# Side-chain changes in a nanobody against an Iodobacter periplasmic protein

The site on this periplasmic protein from Iodobacter combines a helical face with a neighbouring strand and loop. Nonpolar side chains lie among amides and charged groups, so a binder must cover the former without leaving the latter short of water or hydrogen-bond partners.

Target sequence: MKLARLILVSSAFVFAMGTVSAADTPAIPALTGDALAAAVKGNLDNDLVLQKFNLKVKGKEADVTIEGSVDEGEQMARAGNVAEQVKGVRYVFNNIVPKN

Starting nanobody sequence: QVQLVESGGGLVQAGGSLRLSCAASGRTSGITFMGWYRQAPGKQRELVAAIFSDDFTYYGDFVKGRFTISRGNAKNTVYLQMNSLSVEDTAVYYCAAYLAVRSGGKTRYYSAYQYWGQGTQVTVSS

Predicted structure:
Amino acid sequence: MKLARLILVSSAFVFAMGTVSAADTPAIPALTGDALAAAVKGNLDNDLVLQKFNLKVKGKEADVTIEGSVDEGEQMARAGNVAEQVKGVRYVFNNIVPKN
Amino acid sequence: QVQLVESGGGLVQAGGSLRLSCAASGRTSGITFMGWYRQAPGKQRELVAAIFSDDFTYYGDFVKGRFTISRGNAKNTVYLQMNSLSVEDTAVYYCAAYLAVRSGGKTRYYSAYQYWGQGTQVTVSS
């Protein structure tokens, strides 16, 4: 089964079954700017430790900037790691301030 | 190691002004930001102001434009100008610095290490 039929909204899934190879999977468009920032924001808001801080994300091309505050420095580092893992992110500028 | 030395605390009348200084020494090249925190008796320590290496500044909500953080000519010195002081500003003020921990190629900075000064007392009398 080809995956190209629903490429607009989500990552293509290859599930099971068969002999689907990477060569048959359609390329996922790279996110940039505001769309990339929204993807990073979503990942931060879904993180169990970070969600309470409602961090802000700005995007420019493939770079993202995170702003806001957290309780301690390890949470600042955690936010950088989460953002770094988002597909398409080139650089993460971590402008988070620990409150304590 | 980074050493932080605060100065400029003291007793001041309500409505008055005070200027705090913090000088950093040691391995300062990795500092991502310096800032000021305060702790009043029986209260949780709270952020007052921070200044990043790119001169972005951040203030605690209670500051309401009364305080200004700035960097001195010696790049490892920061100041906190405190104006319109009230008794609620009475606290020990601590200088803090955070050092960058560089990640593997995508993130320019992580702050993983935090250094503190000994603190300087600010007392505002009514």

All structures and binding effects described here are computed predictions, not measurements. Residues are numbered sequentially along each chain rather than by an antibody scheme, and belong to the binder unless marked as the target's. Each variant is built on the template, the best design so far. The first template is the starting nanobody, which has no reliable pose on the target.

## Y109G

Predicted affinity (Y109G): no real departure from the template. Removing this aromatic side chain should loosen the CDR3 backbone, but the binder docks convincingly with neither residue. The change is dropped.

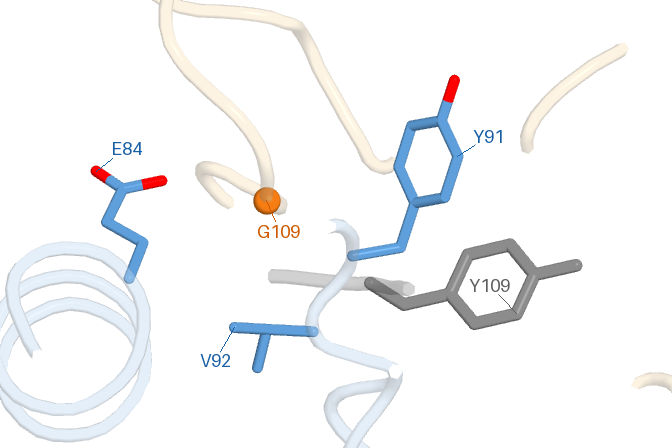
Y109G near target E84, Y91 and V92, with the old binder laid onto the new pose, the old side chain gray, the new one orange and target residues blue. Only one of the repeated predictions is pictured each time, with dashes for its possible hydrogen bonds; the text goes by what most predictions agree on, which may be fewer bonds.

## F33Y/F56T/Y110P

The F33Y/F56T/Y110P variant is expected to bind about as well as the template. It adds a hydroxyl in CDR1 and removes aromatic rings from CDR2 and CDR3. The pose remains too uncertain to assign contacts, and the template stands.

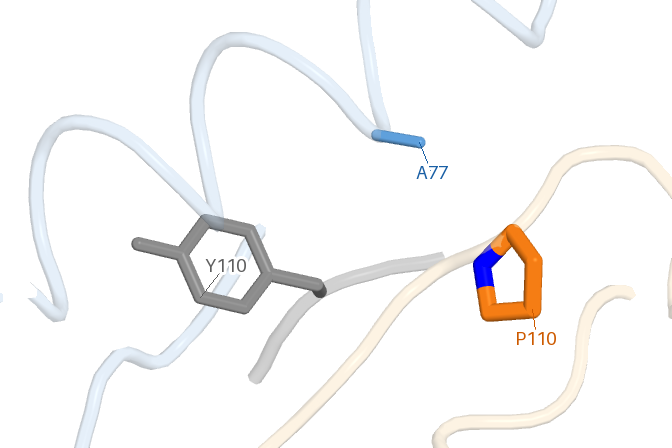
Y110P near target A77, with the old binder laid onto the new pose.

## Y110P

With Y110P alone in place, the modelled binder roughly matches the template. Proline restricts the CDR3 backbone, yet no dependable pose emerges, and Y110 stays.

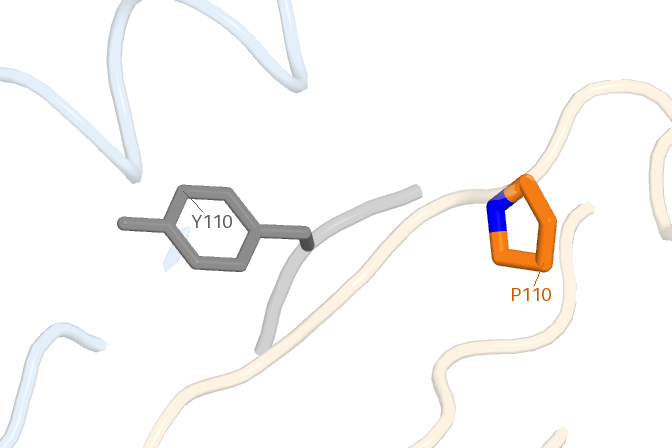
Y110P, with the old binder laid onto the new pose and no target residue near enough to draw.

## F56V/V101R/T107V/Q114F

Predicted affinity (F56V/V101R/T107V/Q114F): a large improvement over the template. The binder now has a defined pose, in which F114 of CDR3 rests against target G73, M76 and P98. A phenyl ring suits this nonpolar patch between helix and loop better than a glutamine amide would. V107 only grazes target Q85, while V56 and R101 make no consistent contact. Q114F is thus the likeliest contributor, although this variant does not isolate it. All four changes carry forward.

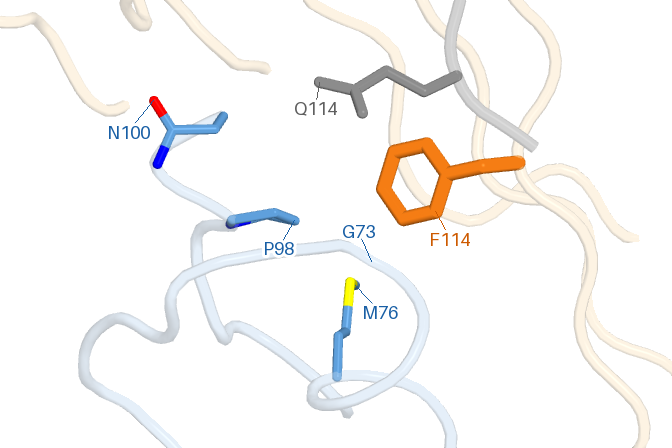
Q114F beside target G73, M76, P98 and N100.

## F33Y

The F33Y variant is predicted to bind more tightly than the template. Either ring at this CDR1 position lies against target M76 and P98. Elsewhere, Y110 loses its backbone hydrogen bond to target N81 and its packing against target E84, so the contacts do not explain the gain. F33Y showed no benefit in its earlier combination, perhaps because it needs an established interface. It now joins the template.

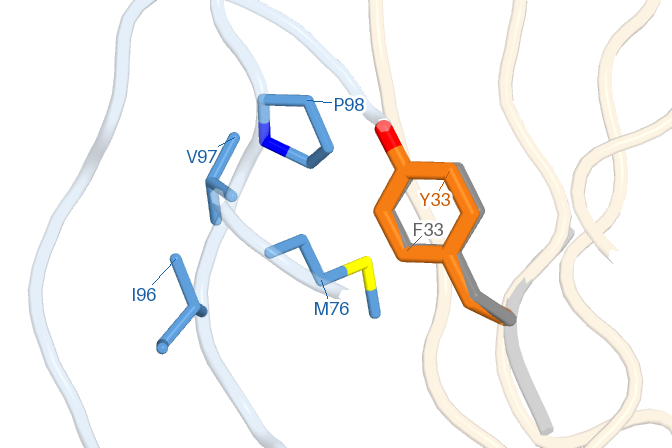
F33Y beside target M76, I96, V97 and P98.

## L99T/R102V/V107I

With L99T/R102V/V107I in place, the modelled binder outbinds the template by a wide margin. None of the new CDR3 residues touches the target consistently, whereas V107 previously leaned on target Y91 and R102 brushed it. The backbone of A112, however, gains a hydrogen bond to target N81. The changes may act indirectly, by shaping the loop against the helix, but their shares cannot be separated. All three are kept.

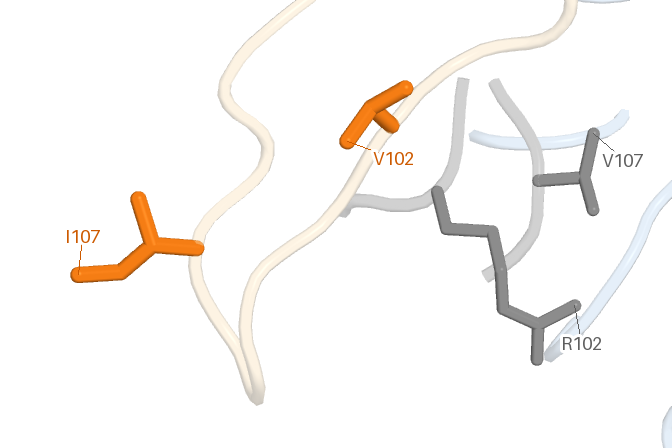
V107I and R102V, with the old binder laid onto the new pose and no target residue near enough to draw.

## Y58N/R101G/A112V/Y113N

Predicted affinity (Y58N/R101G/A112V/Y113N): essentially that of the template. In the template, R101 now packs against target E84 and forms a salt bridge with it; glycine keeps only the backbone hydrogen bond to that residue. V112 retains its backbone bond and adds packing against target A77, G80 and N81. Position 58 still meets target V97, and position 113 still skims target A77. Gains and losses may cancel, or each may be small. The template is unchanged.

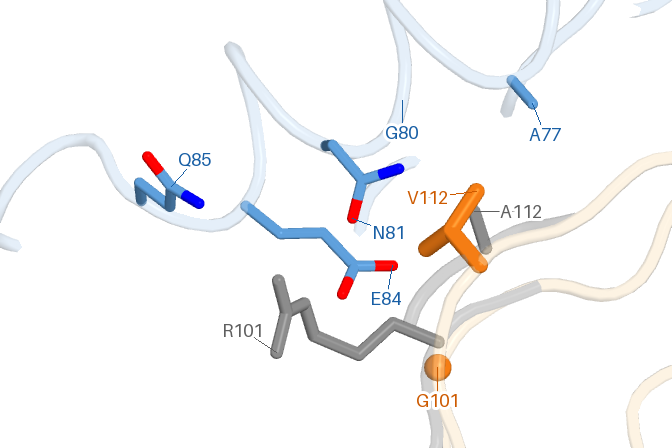
A112V and R101G beside target A77, G80, N81, E84 and Q85.

## R108G/S111D/F114E

The R108G/S111D/F114E variant is expected to bind far less tightly than the template, and has no reliable pose. F114E puts a carboxylate where a ring covered target G73, M76 and P98, and burying that charge is probably costly. R108G removes a side chain that hydrogen-bonds to the backbone of target E84. S111D, at a position barely reaching target N81, adds negative charge near a helix bearing target E74 and E84. Any of these could contribute, and none is kept.

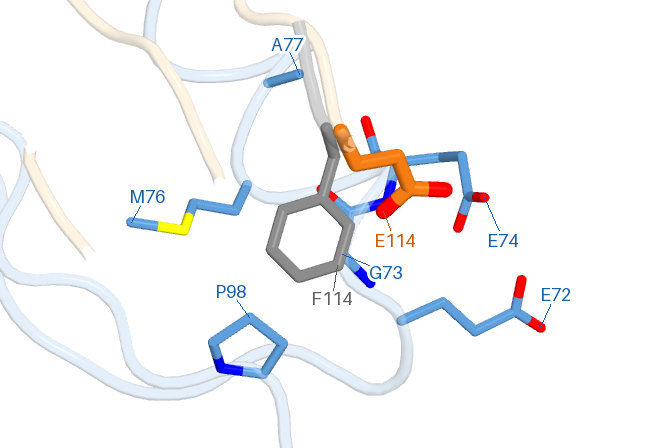
F114E, laid onto the template's pose, near target E72, G73, E74, M76, A77 and P98.

## F52Y/Y98L/A112H/F114T

With F52Y/Y98L/A112H/F114T in place, predicted binding falls far below the template's, and the pose becomes uncertain. Y98 in CDR3 packs against target M76, A77 and N94 and hydrogen-bonds to that asparagine, which a leucine side chain cannot do. T114 offers much less nonpolar surface than phenylalanine. Losing both rings is a plausible cause, though the added bulk at 112, or a hydroxyl where F52 meets target N95 and V97, may also matter. The variant is discarded.

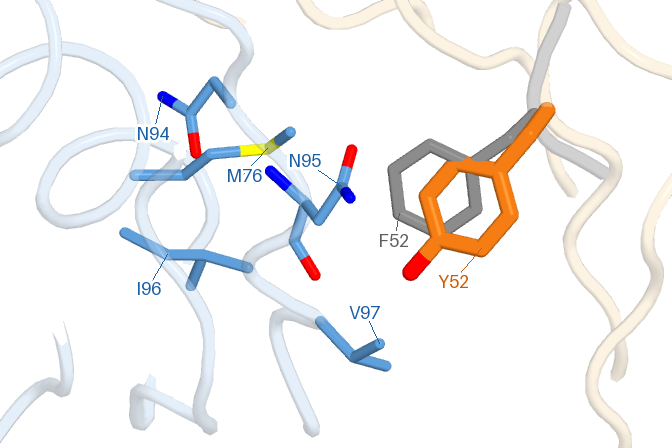
F52Y, laid onto the template's pose, near target M76, N94, N95, I96 and V97.

## Y33E/Y98N/R108H

Predicted affinity (Y33E/Y98N/R108H): a steep decline from the template. Two tyrosines that cover target M76 become smaller polar residues, and histidine probably cannot reach the backbone of target E84 as arginine does. No convincing pose remains, consistent with a need for aromatic cover over the methionine. The template is retained.

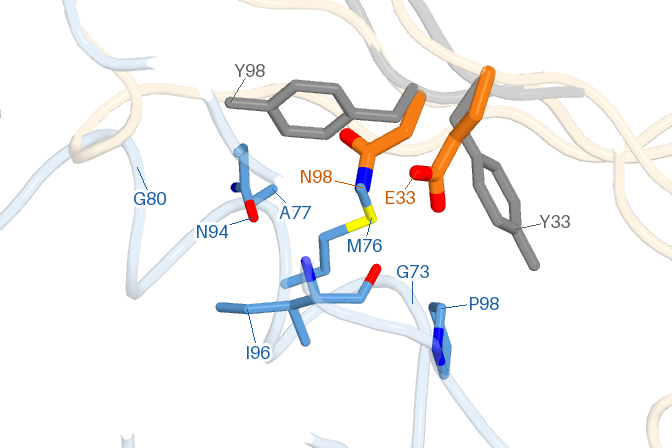
Y98N and Y33E, laid onto the template's pose, near target M76, A77, N94 and P98.

## Y58V/S111H/A112F

The Y58V/S111H/A112F variant is predicted to bind less tightly than the template. F112 keeps its backbone hydrogen bond and spreads over target A77, G80, N81, E84 and V92, while R101 loses its packing and salt bridge with target E84. V58 still meets target V97, and H111 only brushes target N81 and E84. The R101G combination lost the same salt bridge at no net cost, so that loss is an incomplete explanation, and crowding by the new ring may contribute. The changes are dropped.

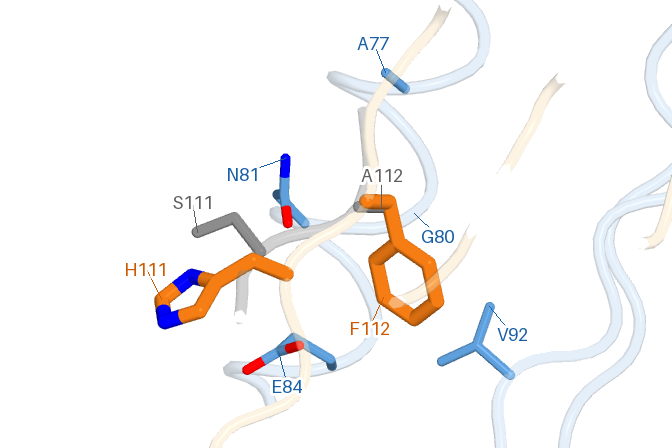
A112F and S111H beside target A77, G80, N81, E84 and V92.

## Y98F/S111I/A112V/Y113P

With Y98F/S111I/A112V/Y113P in place, the modelled binder greatly underperforms the template and has no settled pose. Y98F keeps the ring but removes the hydroxyl, the likely partner of target N94. Positions 111 and 113 hardly touch the target, yet isoleucine and proline could distort the backbone that bonds to target N81. A112V, tolerated in an earlier combination, is a weaker suspect. None is adopted.

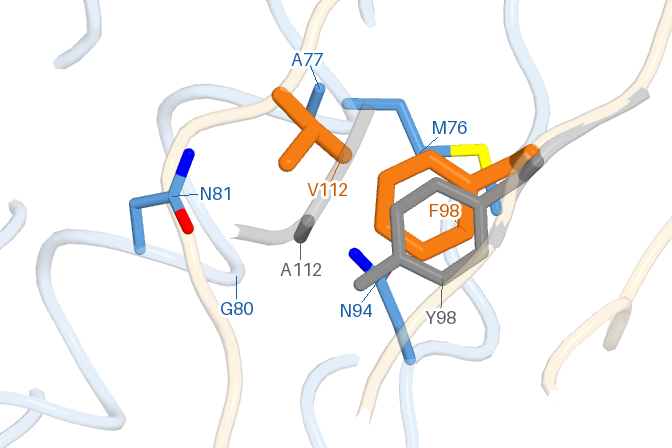
Y98F and A112V, laid onto the template's pose, near target M76, A77, G80, N81 and N94.

## Y33W/F52N/A112R

Predicted affinity (Y33W/F52N/A112R): a large decline from the template. The binder shifts to a different pose. W33 leaves target M76 and P98, instead lying against target V97 and hydrogen-bonding to the backbone of target I96. N52 gives up target N95 and V97 for a glancing contact with target E67, and R112 loses the bond to target N81. The larger side chains may not fit the earlier arrangement, which also loses a CDR2 ring. The template stands.

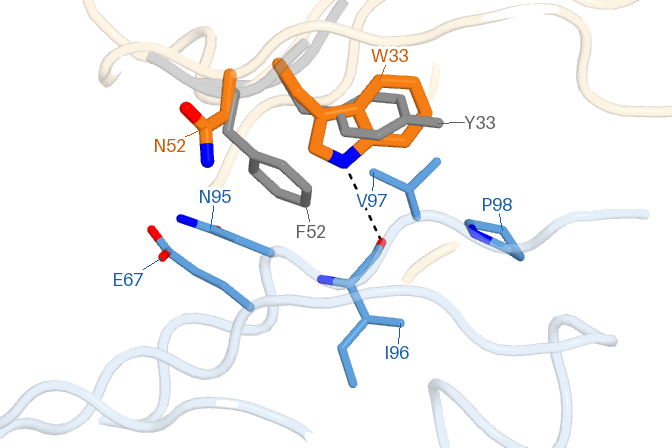
Y33W and F52N near target E67, N95, I96, V97 and P98, with the old binder laid onto the new pose.

## Y33F

The Y33F variant is expected to bind much less tightly than the template. Phenylalanine still covers target M76 and P98, so the contacts again offer no explanation. Single changes in both directions nevertheless favor the hydroxyl, and Y33 stays.

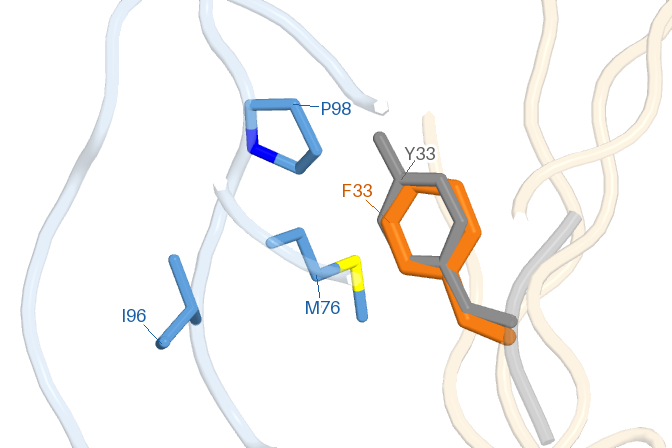
Y33F beside target M76, I96 and P98.

## F114H

With F114H in place, the binder is predicted to fall far short of the template. This single change is enough to lose the defined pose. Histidine is aromatic but smaller and more polar, suggesting that target G73, M76 and P98 need hydrophobic cover that a flat ring alone does not guarantee. F114 is retained.

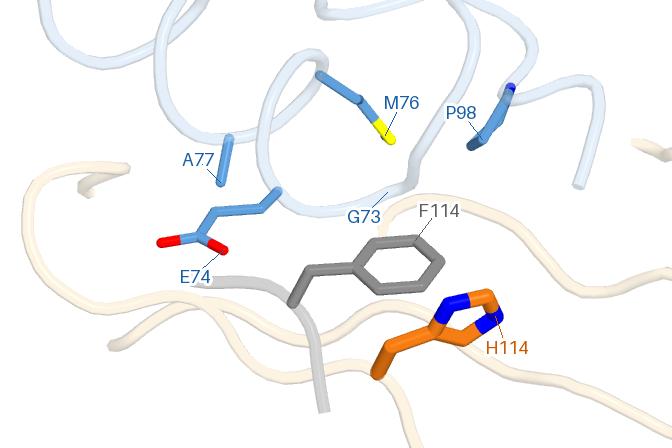
F114H near target G73, E74, M76, A77 and P98.

## Y33F/R101V/I107T/F114Q

Predicted affinity (Y33F/R101V/I107T/F114Q): a sharp drop from the template. Restoring these starting residues leaves no reliable pose. The variant lacks the Y33 hydroxyl, the R101 charge that pairs with target E84, and the F114 ring; I107 has no consistent contact to lose. The earlier single changes point to positions 33 and 114 as the likely causes. The variant is not adopted.

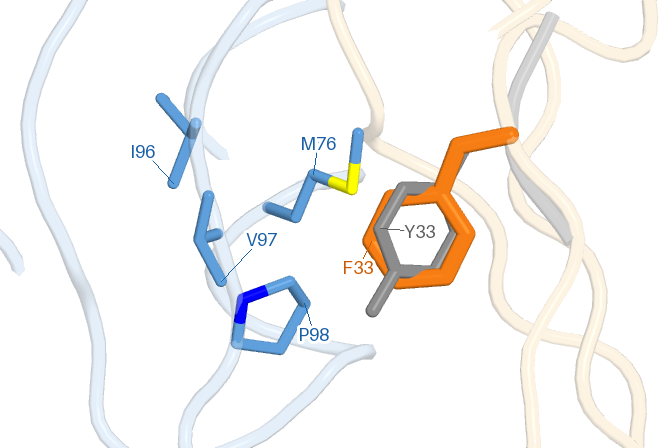
Y33F, laid onto the template's pose, near target M76, I96, V97 and P98.

## F33Y/F56V/L99T/V101R/R102V/T107I/Q114F

The best design overall is the template formed on adding L99T/R102V/V107I. It has a confidently modelled interface and is predicted to bind far better than the starting nanobody.

Final sequence: QVQLVESGGGLVQAGGSLRLSCAASGRTSGITYMGWYRQAPGKQRELVAAIFSDDVTYYGDFVKGRFTISRGNAKNTVYLQMNSLSVEDTAVYYCAAYTARVSGGKIRYYSAYFYWGQGTQVTVSS

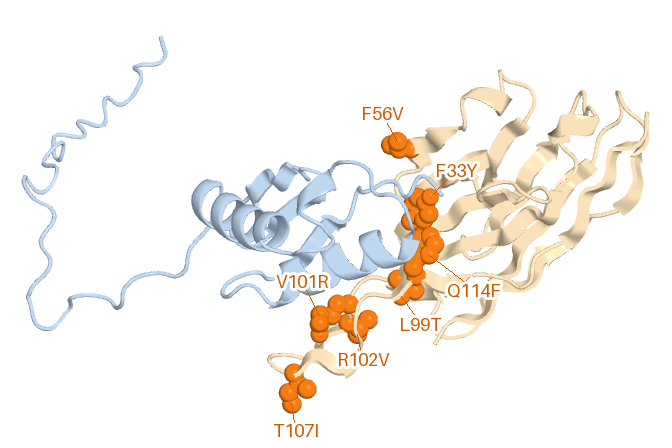
The whole final complex, with the target pale blue, the binder pale orange and side chains that differ from the start as orange spheres.

The predictions favor an aromatic cluster around target M76: a hydrophobic phenylalanine at 114 and tyrosine at 33, both supported by single changes, and probably tyrosine at 98, which also bonds to target N94 but is only varied in combination. Alongside them, F52 and Y58 cover target V97. The framework contributes contacts that no variant tests directly, with Y37, Q44 and L47 along target P98 to N100 and W116 hydrogen-bonding to target E74.

Along the helix, the predictions favor a CDR3 whose backbone can bond to target N81 and E84, with a small residue such as alanine or valine at 112. Arginines at 101 and 108 engage target E84, though the salt bridge appears dispensable, and loop residues with no lasting contact can still matter. The predictions disfavor polar or charged replacements in the aromatic cluster, loss of the Y33 hydroxyl and, less certainly, bulky residues at 112, even when they add contacts.